# Fitting an antibody Fv to a TonB C-terminal domain

A surface that mixes charged and nonpolar side chains poses a double problem: a binder must cover the nonpolar atoms without stranding the charges beside them. The target here, a TonB C-terminal domain-containing protein from Myxococcota, offered such a surface across its helices and loops. All structures and outcomes below were model predictions, and none was measured experimentally.

Target sequence: MNGRLEPALIQKIVRANFDGMRKCYEAGLARNARLEGRVATRFVIEQDGTVSDAVPVSDPAVGSTGPGDVPLPDAEVTACVAARLKMLRFPEPNGGIVRVVYPIVFHPGN

Starting antibody Fv: VH: EVQLVQSGAEVKKPGASVKVSCKASGYTSTNYMMYWVRQAPGQGLEWIGEISFDVGVANFNEKFKSRATLTVDTSTSTAYLELSSLRSEDTAVYYCARSHKGDYWGQGTLVTVSS VL: DIQMTQSPSSLSASVGDRVTITCKASQNIEVFLAWFQQKPGKAPKGLIYSASKLHSGVPSRFSGSGSGTDFTLTISSLQPEDFATYYCQQYFSTPFTFGQGTKVEIK

Structure prediction before any mutation:
Amino acid sequence: MNGRLEPALIQKIVRANFDGMRKCYEAGLARNARLEGRVATRFVIEQDGTVSDAVPVSDPAVGSTGPGDVPLPDAEVTACVAARLKMLRFPEPNGGIVRVVYPIVFHPGN
Amino acid sequence: EVQLVQSGAEVKKPGASVKVSCKASGYTSTNYMMYWVRQAPGQGLEWIGEISFDVGVANFNEKFKSRATLTVDTSTSTAYLELSSLRSEDTAVYYCARSHKGDYWGQGTLVTVSS
Amino acid sequence: DIQMTQSPSSLSASVGDRVTITCKASQNIEVFLAWFQQKPGKAPKGLIYSASKLHSGVPSRFSGSGSGTDFTLTISSLQPEDFATYYCQQYFSTPFTFGQGTKVEIK
Repeated sequence: MNGRLEPALIQKIVRANFDGMRKCYEAGLARNARLEGRVATRFVIEQDGTVSDAVPVSDPAVGSTGPGDVPLPDAEVTACVAARLKMLRFPEPNGGIVRVVYPIVFHPGN
Repeated sequence: EVQLVQSGAEVKKPGASVKVSCKASGYTSTNYMMYWVRQAPGQGLEWIGEISFDVGVANFNEKFKSRATLTVDTSTSTAYLELSSLRSEDTAVYYCARSHKGDYWGQGTLVTVSS
Repeated sequence: DIQMTQSPSSLSASVGDRVTITCKASQNIEVFLAWFQQKPGKAPKGLIYSASKLHSGVPSRFSGSGSGTDFTLTISSLQPEDFATYYCQQYFSTPFTFGQGTKVEIK
């Protein structure tokens, strides 16, 4: 089943609830002040708008946002971000479920 | 049949803590989050926070974040709200509710804070 | 925080009347709006989620509409069991704030 949601709506919802993911990264900075990189998460938006199967994606080819971004090397941060994305709620997709790979790039001072 | 059963009424003095339980039954608790809401006498509803049974992660209303702790015990399908440093304005009925659809609520727990 | 403003604060109506309650959000919340019914001494009961979708077991005389910032709850033919206080709630972003409530009284 392949559902439909506007990509811009997915982004708006993630951005409206970003504080939890930012706190994940801030905890990582307490362990390593130079921590940076891409956290890409694969998750499913179910027919009822809930999120399932939220897991980190470590493959450098998946979720790349451009040359020079590299996976963030902190498993606690990537697991924390996945947990926060799993708490999100979306409108019910049209016609089925939606599979998402959502990349977030973290830099110190951002 | 979905049920959310909360612990009984509490009377506390200012500065004390209270811990309210909410036992879920009739559904798979790890598929849902539990949210907590309070209602002061004659007042409206105020959202305190939510917690995931699946991952144990919470979101809080910043008003309560320094004094509130949310926990879950998946083995008993029970959620807990602990509120510390109680004040008289914390007197309210405290409700748990199944998150997402808000379709089931506990019966409420009256917490009275008086000197 | 997203503020939710309901109007009216209270109303009186007769059995059979059409009742309309509005809820305004301080910013765009898409369709992340729920409506609840609460009777004195009782826990709230969910009526509507996603602005317009009825919970299972809710009578079809209840309906919701709107998106963005302006939302409406309608009771098409008021019944004696419908006198209660009604709350809207946004669940677009935390904290998930409620409107101040609308008390519906039967004449």

Numbering runs sequentially along each chain, without an antibody numbering scheme. Binder residues are marked heavy or light, and all others belong to the target. Each round was compared with the baseline, the best design up to that point.

## Round 1: heavy p.Glu50Ile

The heavy p.Glu50Ile form was predicted to grip the target far less tightly. Heavy Glu50, in CDR-H2, had formed a salt bridge with Arg89, and the variant gave no reliable pose. Isoleucine probably left that arginine without a countercharge.

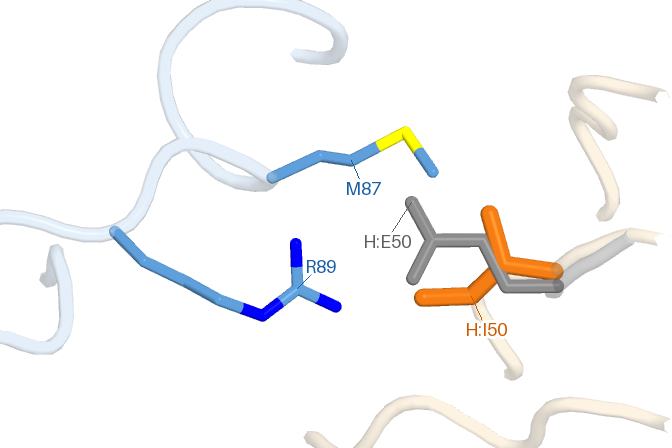
Heavy p.Glu50Ile, overlaid on the earlier pose near Met87 and Arg89, with the old side chain gray, the new one orange and target residues blue. Here and below, any dashes link polar atoms that lie close in one sampled model; the text goes by what most predictions agree on, which may be fewer bonds.

## Round 2: light p.Phe92Asp

With light p.Phe92Asp, modelled binding was much weaker. Light Phe92, in CDR-L3, had rested against Ala16 and hydrogen-bonded through its backbone to Asn17. The variant could not be placed with confidence, perhaps because a carboxylate is costly to bury against a nonpolar helix face.

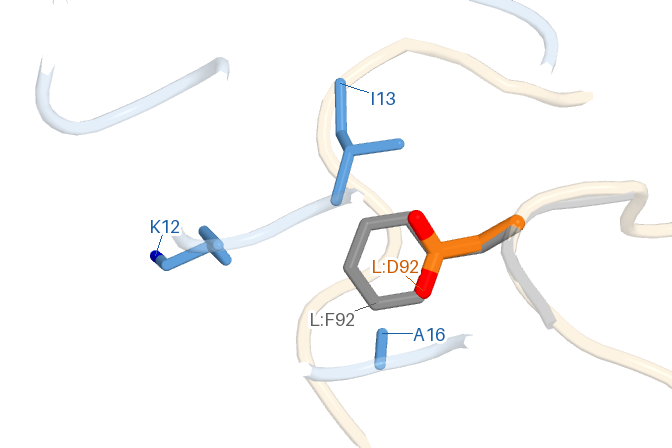
Light p.Phe92Asp, overlaid on the earlier pose near Lys12, Ile13 and Ala16.

## Round 3: heavy p.Val55Thr

The next edit was heavy p.Val55Thr, and the predicted outcome was an improvement. In CDR-H2, valine had only grazed Ala83, whereas threonine settled against it. Heavy Tyr32 also reached Thr50, heavy Asn59 reached Met87, and the light Thr94 backbone bonded to Asn17. Threonine keeps valine's branched shape but adds a hydroxyl, which may have suited a partly exposed position. This design became the baseline.

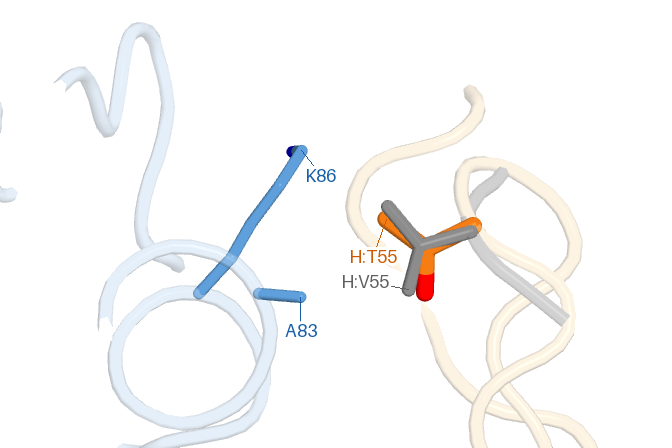
Heavy p.Val55Thr beside Ala83 and Lys86.

## Round 4: light p.Glu30Asp + p.Phe92Leu

In the model, light p.Glu30Asp + p.Phe92Leu was essentially neutral for binding. The shorter light Asp30, in CDR-L1, kept the salt bridge to Lys12 but lost Leu9, which light Phe32 picked up. Light Leu92 gave up Ile13 while retaining Ala16 and the backbone bond to Asn17. Preserving charge and nonpolar character apparently sufficed, and the baseline stood.

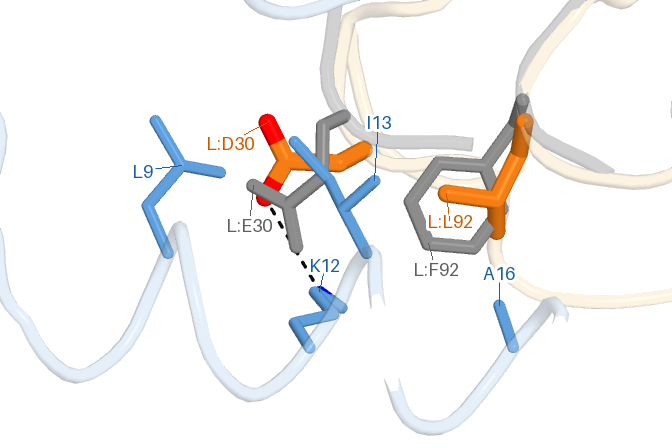
Light p.Glu30Asp + p.Phe92Leu near Leu9, Lys12, Ile13 and Ala16.

## Round 5: heavy p.Asn31Thr + p.Thr55Ser

The heavy p.Asn31Thr + p.Thr55Ser form was expected to hold the target less tightly. Heavy Asn31, in CDR-H1, had hydrogen-bonded to Thr50 and Lys86, but threonine made no lasting contact. Heavy Ser55, lacking threonine's methyl group, merely brushed Ala83. Either loss could have explained the decline.

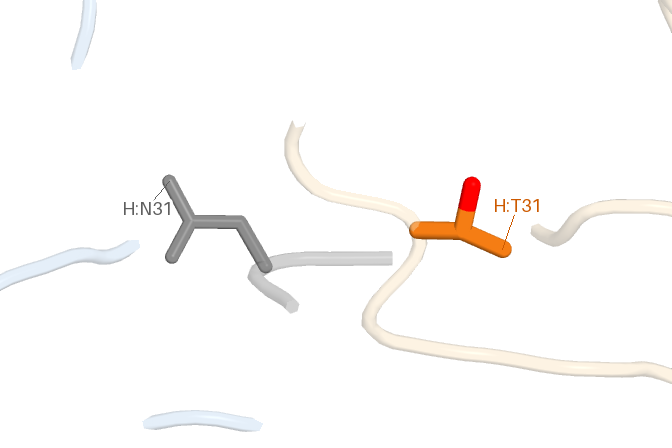
Heavy p.Asn31Thr, with the old binder overlaid on the new pose and no target residue near enough to draw.

## Round 6: heavy p.Val57Leu + light p.Phe92Leu

With heavy p.Val57Leu + light p.Phe92Leu, the binder was predicted to bind about as tightly as before. Heavy Leu57, in CDR-H2, kept valine's contact with Arg84 and exchanged Met87 for Ala83. Light Leu92 again lost Ile13 but held Ala16 and Asn17. Both positions seemed tolerant of leucine, although neither edit was carried forward from this round.

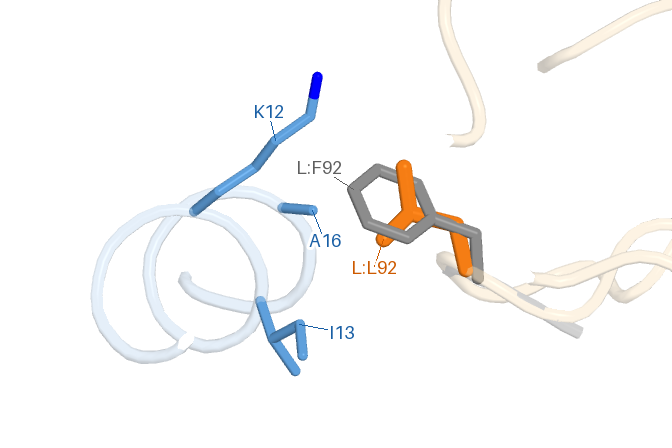
Light p.Phe92Leu beside Lys12, Ile13 and Ala16.

## Round 7: heavy p.His100Asn + light p.Tyr91Arg

Heavy p.His100Asn + light p.Tyr91Arg came next, and the computed outcome was a steep decline. Heavy His100, in CDR-H3, had bonded to the Asp48 backbone and lain against Gly49 and Thr50, whereas asparagine bonded to Arg89 instead. Light Tyr91, in CDR-L3, had skimmed Arg89. Its replacement made no stable contact, and light Phe96 lost Arg89 too. Repulsion between the arginines was plausible but could not be separated from the loss of histidine.

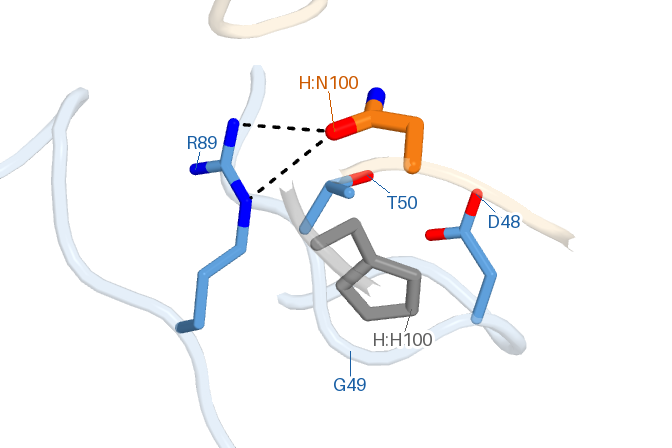
Heavy p.His100Asn with Asp48, Gly49, Thr50 and Arg89.

## Round 8: heavy p.Tyr32Phe + p.Ser52Asn

Judged by the prediction, heavy p.Tyr32Phe + p.Ser52Asn was a loss for binding. Without its hydroxyl, heavy residue 32 in CDR-H1 lost a hydrogen bond to Asp48, along with its contact with Thr50. Heavy Asn52, like serine, hardly engaged the target, while heavy Thr55 slipped off Ala83. The missing bond or crowding in CDR-H2 may have been responsible.

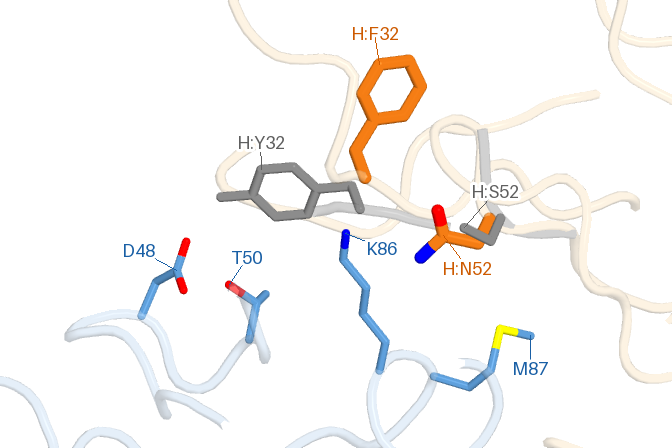
Heavy p.Tyr32Phe + p.Ser52Asn near Asp48, Thr50, Lys86 and Met87.

## Round 9: heavy p.Met33Asn

The heavy p.Met33Asn form had a far weaker predicted grip. Heavy Met33, in CDR-H1, had packed against the Met87 side chain, whereas asparagine hydrogen-bonded to its backbone. Heavy Asn59 also lost Met87. The new bond apparently could not repay the loss of nonpolar cover.

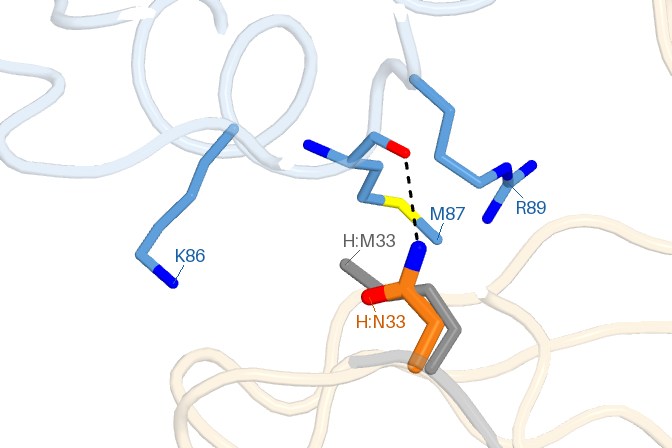
Heavy p.Met33Asn beside Lys86, Met87 and Arg89.

## Round 10: heavy p.Val57Leu + light p.Phe32Leu

With heavy p.Val57Leu + light p.Phe32Leu, the binder appeared in the model to bind more tightly. Heavy Leu57 again lay on Ala83 and Arg84. Light Leu32, in CDR-L1, kept Phe90 and Pro91 but gave up the ring's contacts with Ile13 and Arg89. Nearby, light Val31 gained Pro91 and light Lys53 packed against Glu92, while heavy Tyr32 left Thr50. The smaller side chain may have let the light chain sit closer, although neither edit was tested alone. Both entered the new baseline.

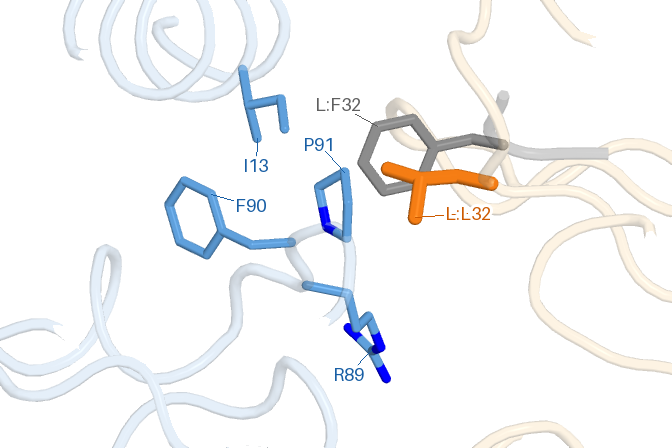
Light p.Phe32Leu with Ile13, Arg89, Phe90 and Pro91.

## Round 11: heavy p.Leu57Tyr + p.Asn59Phe

The binder then received heavy p.Leu57Tyr + p.Asn59Phe, and predicted binding declined. Heavy Tyr57 shifted from Arg84 toward Ala79 and Cys80. Heavy Phe59 covered Ala83, Arg84 and Met87 but could not reproduce asparagine's hydrogen bond to Arg84. The heavy Ala58 backbone lost its bond to that arginine as well, suggesting that added bulk was a poor trade for polar anchoring.

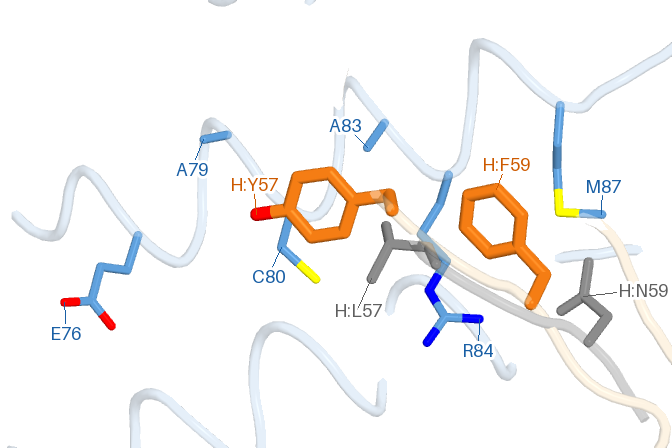
Heavy p.Leu57Tyr + p.Asn59Phe near Ala79, Cys80, Ala83, Arg84 and Met87.

## Round 12: light p.Leu32Tyr

By the model's account, light p.Leu32Tyr was a large loss for binding. Tyrosine regained Ile13 and Arg89 and bonded to the Arg89 backbone, but the packing of light Val31 on Pro91 and light Lys53 on Glu92 disappeared. A ring here may have held its neighbours away, as phenylalanine seemed to, with the hydroxyl perhaps adding a burial cost.

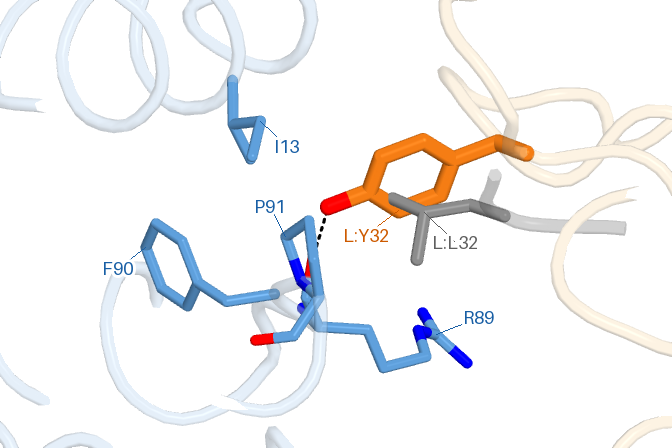
Light p.Leu32Tyr with Ile13, Arg89, Phe90 and Pro91.

## Round 13: heavy p.Tyr32Ser

The heavy p.Tyr32Ser form was computed to grip about as tightly as the baseline, which was retained. By this stage heavy Tyr32 had no persistent target contact, and serine made none either, so there was probably little to lose.

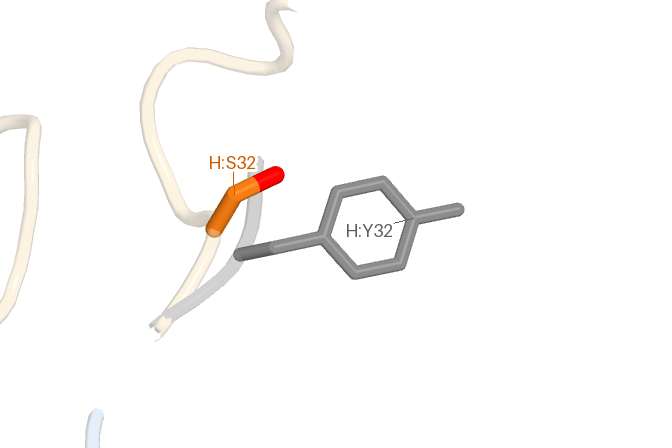
Heavy p.Tyr32Ser, with no target residue near enough to draw.

## Round 14: light p.Asn28Gln + p.Ser93Phe

With light p.Asn28Gln + p.Ser93Phe, predicted binding was far weaker. Light residue 28, in CDR-L1, only grazed Lys12 in either form. Light Phe93 touched Ala16 as serine had, but the neighbouring light Thr94 lost its backbone bond to Asn17. The ring may have displaced CDR-L3, though its effect was not isolated.

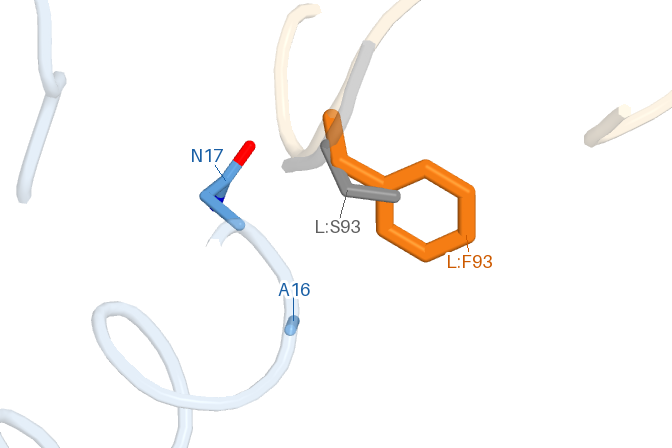
Light p.Ser93Phe beside Ala16 and Asn17.

## Round 15: heavy p.Lys101His + light p.Ser93Trp

The edits were heavy p.Lys101His + light p.Ser93Trp, and the modelled outcome was a sharp decline. Heavy Lys101, in CDR-H3, had skirted Asp48 and Glu92, and histidine skirted only Asp48. Light Trp93 still met Ala16. These contacts explained little, but a large ring at light 93 was shared with the preceding round.

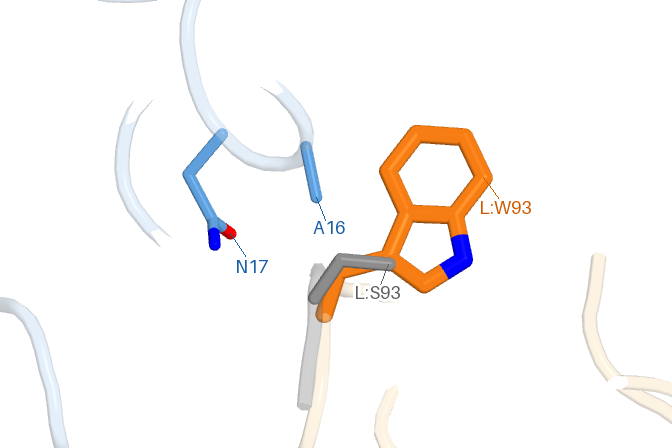
Light p.Ser93Trp beside Ala16 and Asn17.

## Round 16: light p.Tyr91Phe

As predicted by the model, light p.Tyr91Phe was a loss for binding. Light Tyr91 had come to rest on Arg89 in this baseline, and phenylalanine did not maintain that contact. The hydroxyl presumably provided reach or helped position the ring.

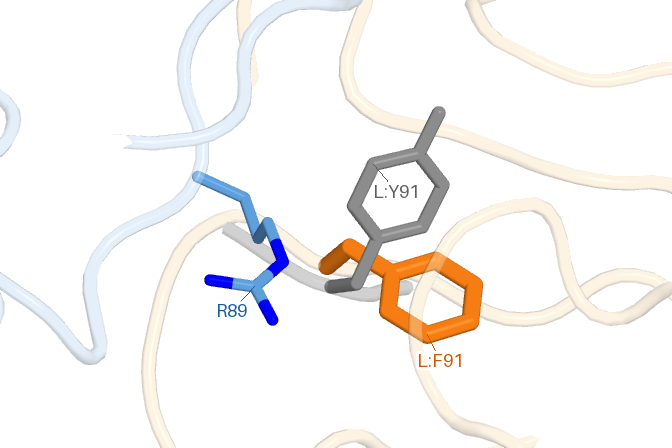
Light p.Tyr91Phe beside Arg89.

## Round 17: heavy p.Tyr35Leu

The heavy p.Tyr35Leu form was predicted to hold the target about equally well and was not adopted. Both side chains at this CDR-H1 position made only glancing contact with Arg89, suggesting that the ring contributed little.

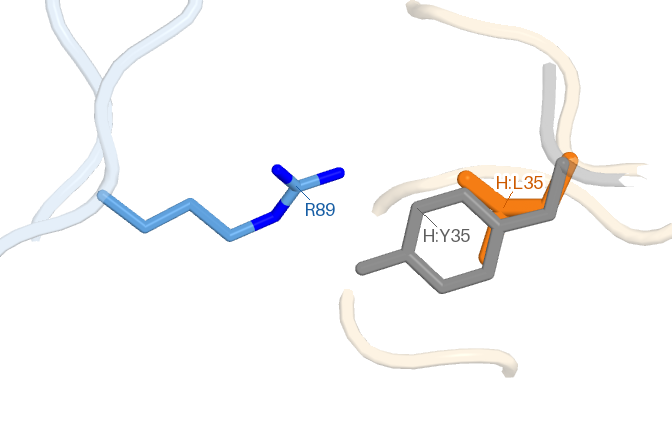
Heavy p.Tyr35Leu beside Arg89.

## The design with heavy p.Val55Thr + p.Val57Leu + light p.Phe32Leu

The round 10 design was the best overall, with a confidently modelled interface and far better predicted binding than the start.

Final sequence: VH: EVQLVQSGAEVKKPGASVKVSCKASGYTSTNYMMYWVRQAPGQGLEWIGEISFDTGLANFNEKFKSRATLTVDTSTSTAYLELSSLRSEDTAVYYCARSHKGDYWGQGTLVTVSS VL: DIQMTQSPSSLSASVGDRVTITCKASQNIEVLLAWFQQKPGKAPKGLIYSASKLHSGVPSRFSGSGSGTDFTLTISSLQPEDFATYYCQQYFSTPFTFGQGTKVEIK

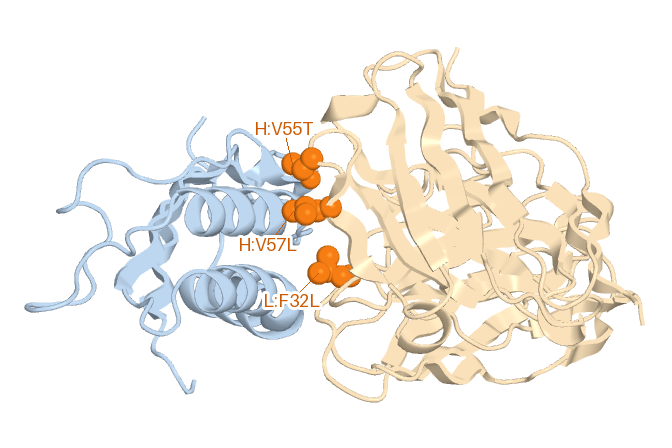
The final complex, with the target pale blue, the binder pale orange and side chains differing from the start as orange spheres.

## What the predictions favored

The predictions favored polar partners for the target's arginines. Arg89 was best served by the carboxylate of heavy Glu50, with light Tyr91 and Phe96 alongside, and Arg84 by hydrogen bonds from heavy Asn59 and the heavy Ala58 backbone. Salt bridges from heavy Asp54 to Lys86, light Glu30 to Lys12 and light Lys53 to Glu92 remained in the final design, although their necessity was untested.

Nonpolar patches called for moderately sized cover: heavy Met33 on Met87, heavy Thr55 and Leu57 on Ala83, light Leu32 on Phe90 and Pro91, and phenylalanine or leucine at light 92 on Ala16. A small residue at light 93 appeared compatible with the neighbouring backbone bonds to Asn17.

The predictions argued against removing the acid at heavy 50, placing asparagine at heavy 33 or aspartate at light 92, and using tyrosine at light 32 or phenylalanine at light 91. Less certainly, because the edits came in pairs, they disfavored arginine at light 91 and large rings at light 93 or heavy 57 and 59.